User: A lone tryptophan sits in the mostly helical site on my target, a pectinesterase inhibitor domain-containing protein.

The target is: MAAMISIGIIFFFFLRPTAASARGGSVPPVIVSTCAAVSKASLSTRYDDCIHMLSSSPSTASAADARGLAIAAANLTAVRVASTLAVLDNLMVALQYCVADYEEMQGSAAGAVDDLLHGADARNLDLLSKLRTSSFQPAFCDLAFMESNTDKDPMEAENLENEKLSWLAYSIAEVLRT

The starting 70-residue minibinder is: MAKKKKLTKKELKKLRKTIIAEFKELREELKNSDPDSDEDIIDIPYKFKDLKEEMRQYKKDRKESEEEEE

How do they meet?

Expert: Two binder helices cover the target's W167, F136, F140, L143 and M146, with charged pairs around them. All structures and outcomes here are computed predictions, not measurements. Each design modifies the running best, initially your starting sequence, and only improvements carry forward.

User: Were the binder to carry Y58F and K59M, how would it fare?

Expert: Likely worse. On the second helix, F58 still touches target M146, but M59 cannot keep lysine's salt bridge to target E156. That loss may matter, though neither substitution is isolated.

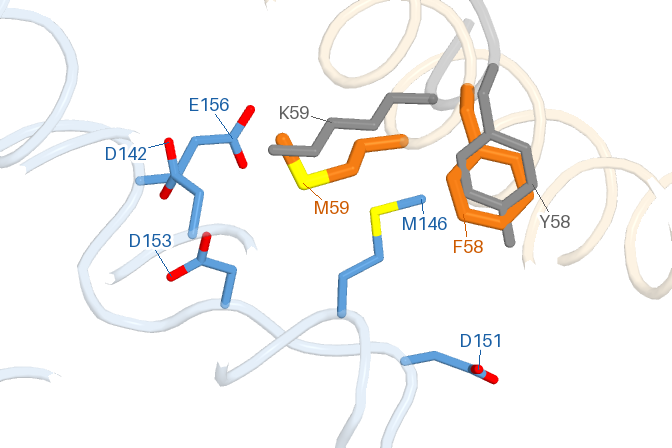
Y58F and K59M near target M146 and E156, with old side chains gray, new ones orange and target residues blue. Here and below, any dashes link polar atoms that lie close in one sampled model; the text goes by what most predictions agree on, which may be fewer bonds.

User: Is K24H harmful or helpful?

Expert: Roughly neutral, by prediction. This first-helix position trades a salt bridge with target E147 for a hydrogen bond, which apparently serves about as well.

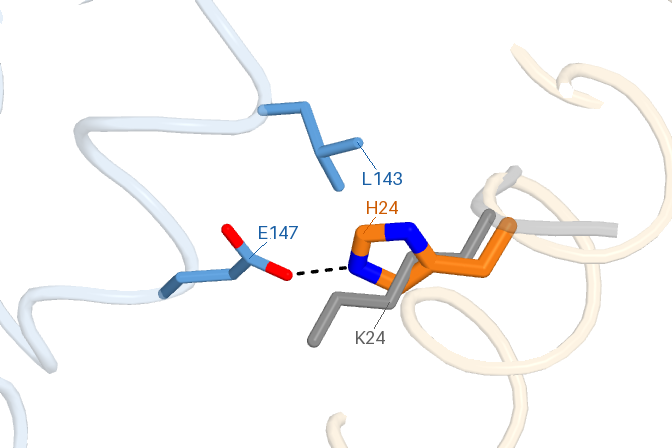
K24H beside target L143 and E147.

User: Estimate whether R27Q improves, impairs or maintains binding.

Expert: It is predicted to maintain it. Glutamine, like arginine, reaches from the first helix to lie against target F140, suggesting that the charge is dispensable.

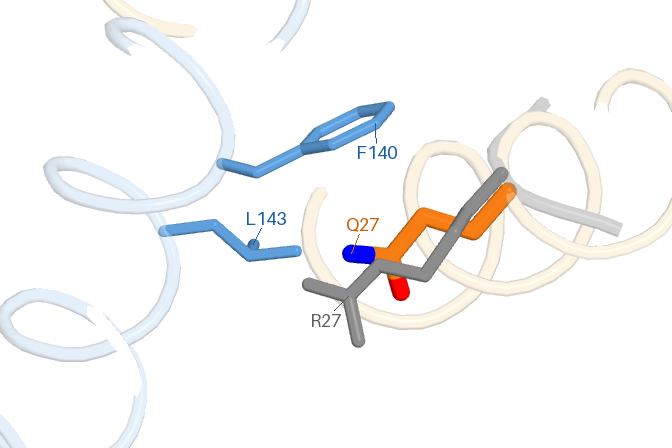
R27Q with target F140 and L143.

User: How would K52L fare against the running best?

Expert: Likely worse. The second-helix lysine forms salt bridges with target D142 and E163. Leucine cannot pair with these acids, a plausible cause, although this design's placement is too uncertain to describe new contacts.

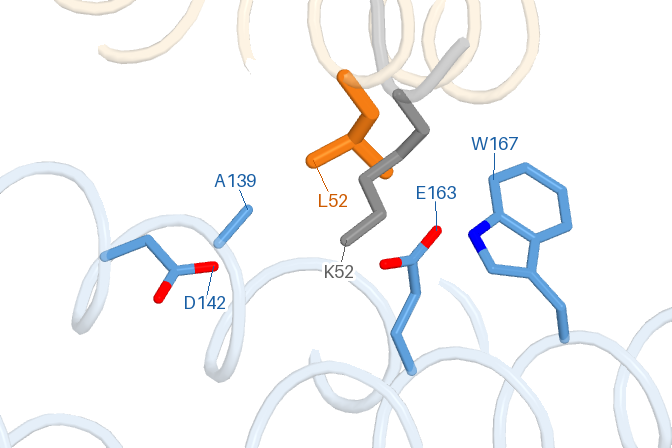
K52L near target D142, E163 and W167.

User: Do F23I and K52E together help or harm?

Expert: They are predicted to harm. On the first helix, I23 retains contact with target L143. Binder E52 hydrogen-bonds to target W167 but brings negative charge close to target E163. Repulsion may contribute, as may the smaller side chain at 23.

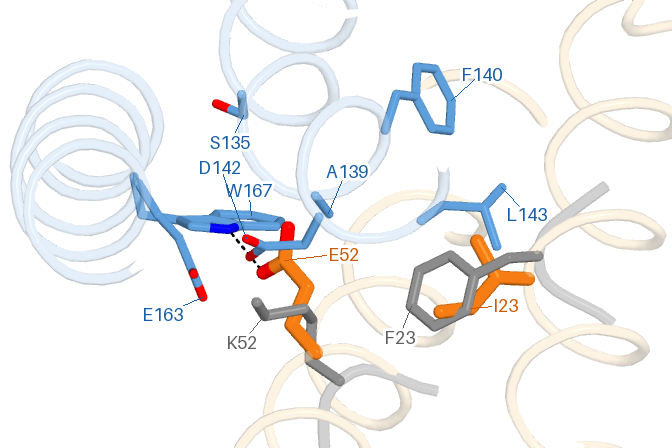
F23I and K52E with target L143, E163 and W167.

User: What would L26H with I41K do to binding?

Expert: The prediction is a large impairment. First-helix L26 only grazes target F136, while second-helix I41 rests against target L125. The new design has no reliable placement. Polar groups may suit these greasy neighbours poorly, but neither substitution can be singled out.

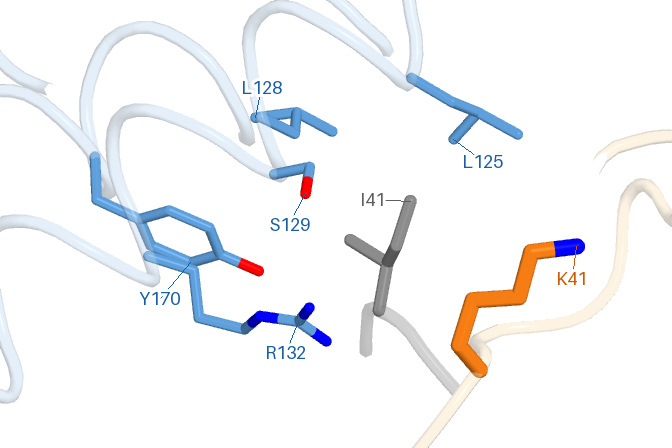
I41K overlaid on the earlier design's pose, near target L125, L128 and R132.

User: How would a design with K24Y and D40M compare?

Expert: Likely worse. Binder Y24 touches target L143 and hydrogen-bonds to E147, replacing the salt bridge. On the second helix, position 40 loses its backbone hydrogen bond to target R132, and binder S33 also lets go of that arginine. These losses may outweigh the added packing.

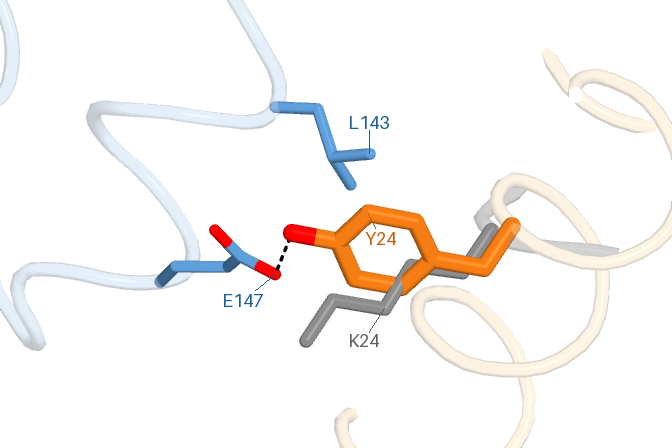
K24Y beside target L143 and E147.

User: Are Y58L and R62Y harmful or helpful?

Expert: Harmful, by prediction. On the second helix, Y58 covers target M146 and R62 forms a salt bridge with target D151. Removing the original ring and charge could explain it, but the new arrangement is too uncertain to tell.

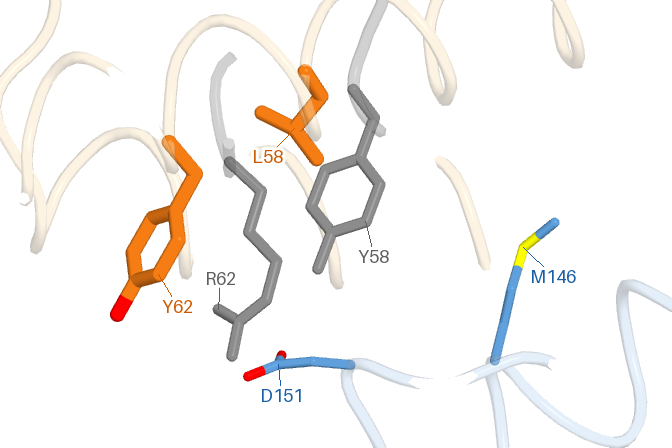
Y58L and R62Y near target M146 and D151.

User: Does Y58H alone improve, impair or maintain binding?

Expert: It is expected to impair it. Histidine makes no lasting target contact, suggesting that tyrosine's larger ring is a better partner for target M146.

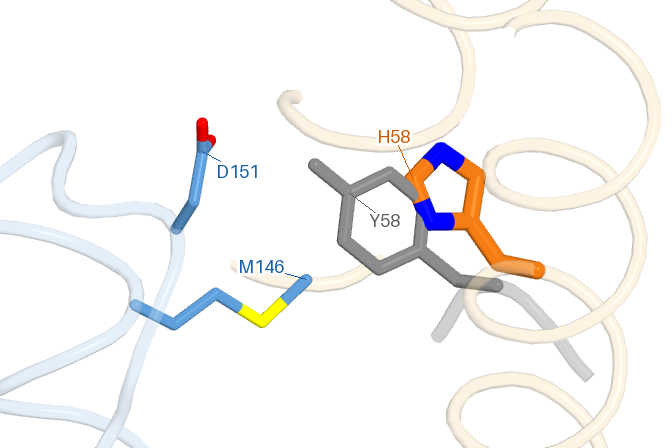
Y58H with target M146 and D151.

User: Were the binder to carry R16K and P45I, how would it fare?

Expert: Likely better, and this becomes the running best. First-helix K16 keeps the hydrogen bond to target M146's backbone, with less contact to N149. Second-helix I45 retains proline's contacts with target R132 and W167 and also reaches Y170. Added hydrophobic packing, or a steadier helix without proline, could help, though the two substitutions are not separated.

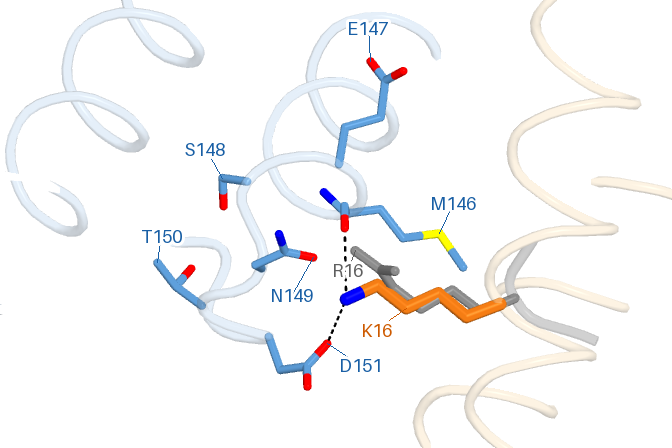
R16K near target M146 and N149.

User: Is M55Y helpful or harmful to that complex?

Expert: Predicted to be harmful. The second-helix methionine touches target D142 and M146. Tyrosine keeps only M146, and binder Y58 loses its own contact there, perhaps crowded by the rigid ring.

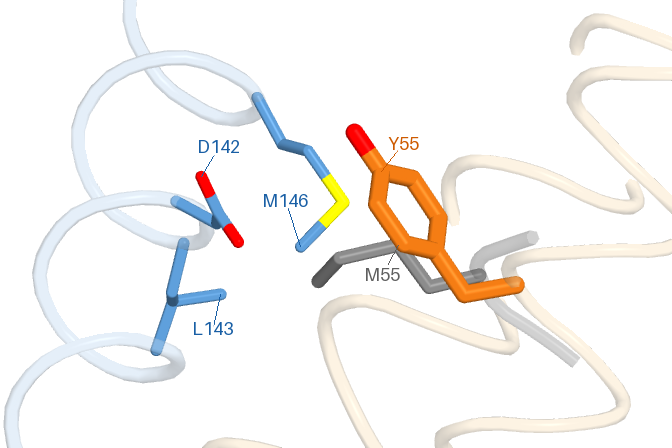
M55Y beside target D142, L143 and M146.

User: Estimate the effect of I44T on binding.

Expert: A large predicted improvement, making this the running best. Threonine preserves the second helix's contact with target F136 and adds a hydrogen bond to target R132, which isoleucine's side chain cannot make. Binder L30 and S33 also regain contact with R132. Engaging that arginine seems to outweigh the loss of binder K52's salt bridge to target D142.

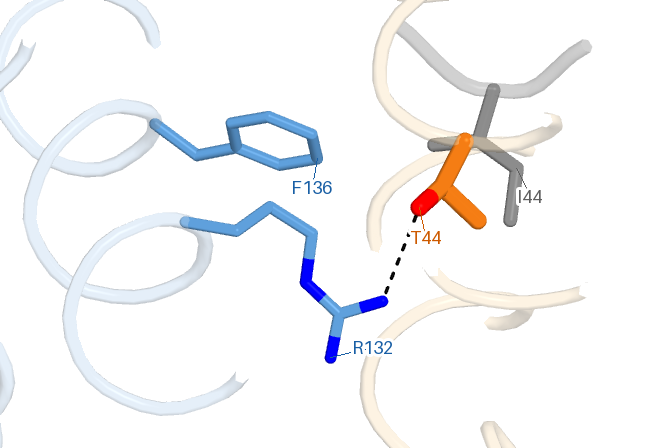
I44T with target R132 and F136.

User: How would P35S with R62K fare against it?

Expert: Likely on par. Loop residue P35 only brushes target L125, D126 and S129, so little seems lost when serine makes no stable contact. Binder K62 preserves the salt bridge to target D151.

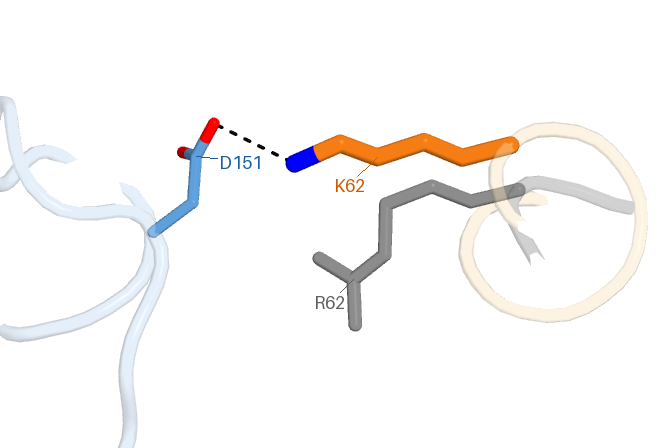
R62K beside target D151.

User: Would P35H and I45M help or harm?

Expert: They are expected to harm. Binder H35 finds no consistent partner, while M45 keeps target R132, W167 and Y170 but loses F136. Branched isoleucine may fit this aromatic patch better, though the loop substitution could also contribute.

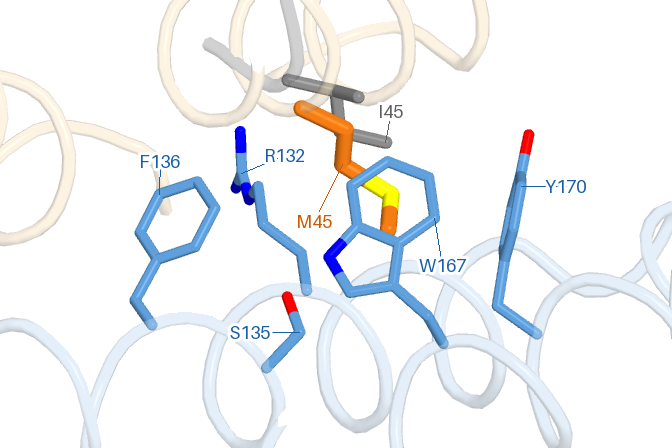
I45M among target R132, F136, W167 and Y170.

User: Do F48E and K52R improve, impair or maintain binding?

Expert: They impair it in the prediction. Second-helix F48 spans target F136, A139, E163 and W167, whereas glutamate touches only F136. Binder R52 keeps the salt bridge to E163, so the lost ring is the likelier cause, though it is not isolated.

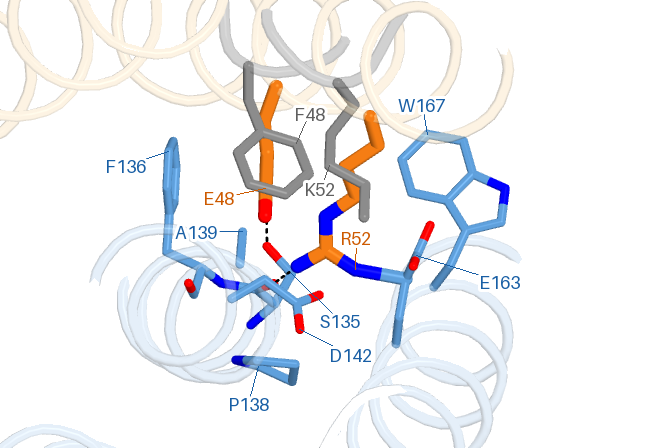
F48E and K52R near target F136, A139, E163 and W167.

User: Were the binder to carry F48W, how would it compare?

Expert: Likely on par, so phenylalanine stays. Tryptophan meets the same target residues, suggesting that either aromatic ring can cover this patch.

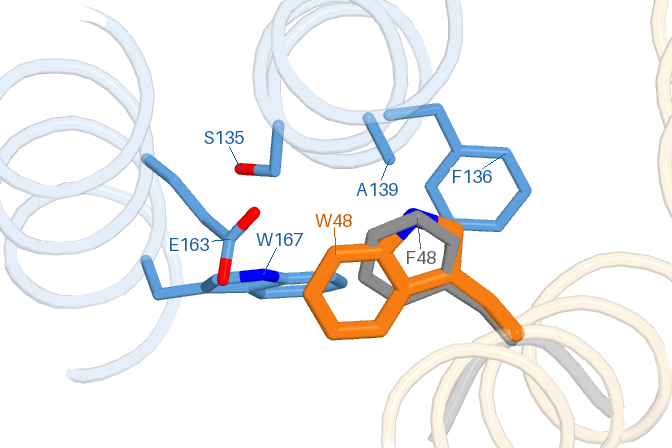
F48W among target F136, A139, E163 and W167.

User: Is R27A with L30I harmful or helpful?

Expert: Harmful, by prediction. Binder A27 still touches target F140. Further along the first helix, I30 keeps target R132 and F136 but loses T133 and F140, and binder S33's hydrogen bond to R132 disappears. Both substitutions may thin the coverage around F140.

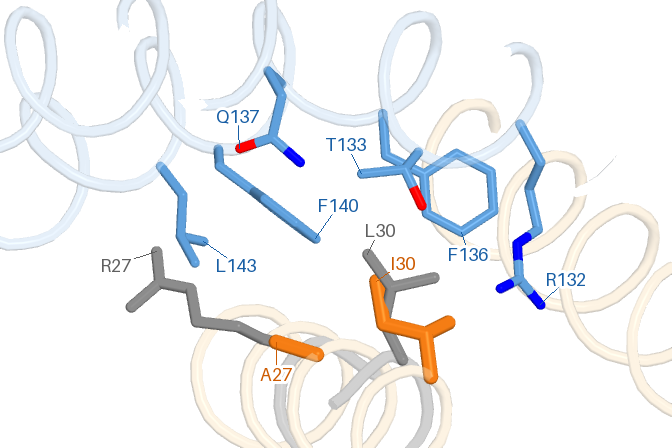
R27A and L30I near target R132, T133, F136 and F140.

User: Which design is best overall?

Expert: The one carrying R16K, P45I and I44T. It is predicted to be far better than the start, with a confidently modelled interface.

Its sequence is: MAKKKKLTKKELKKLKKTIIAEFKELREELKNSDPDSDEDIIDTIYKFKDLKEEMRQYKKDRKESEEEEE

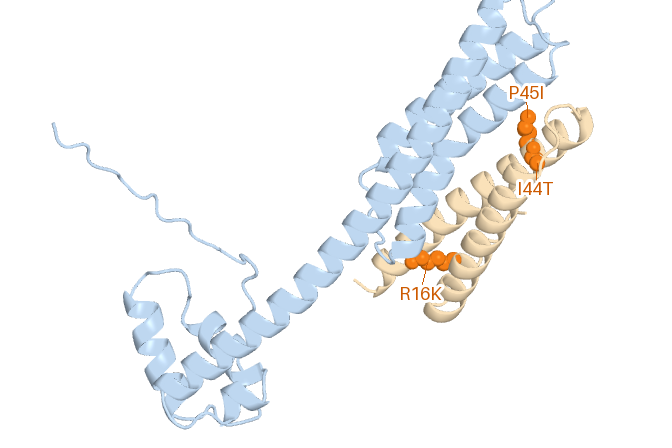
The final complex, with the target pale blue, the binder pale orange and the R16K, I44T and P45I side chains as orange spheres.

User: What does this target want from a binder?

Expert: The predictions favor hydrophobic coverage with well-placed polar partners. The clearest gain is threonine at binder position 44, touching target F136 while hydrogen-bonding to R132. Single substitutions also support binder M55 and Y58 against target M146, and K52 opposite target E163.

Paired substitutions suggest, less firmly, keeping binder L26, L30, I41 and I45 and an aromatic ring at 48 over the target surface around L125, F136 and W167, with positive charges at 59 and 62 facing target E156 and D151. Binder position 24 tolerates histidine, 27 glutamine and 62 lysine.

The predictions disfavor leucine at 52, tyrosine at 55 and histidine at 58. More tentatively, they argue against placing acids near target E163 or putting charges into the binder's hydrophobic face.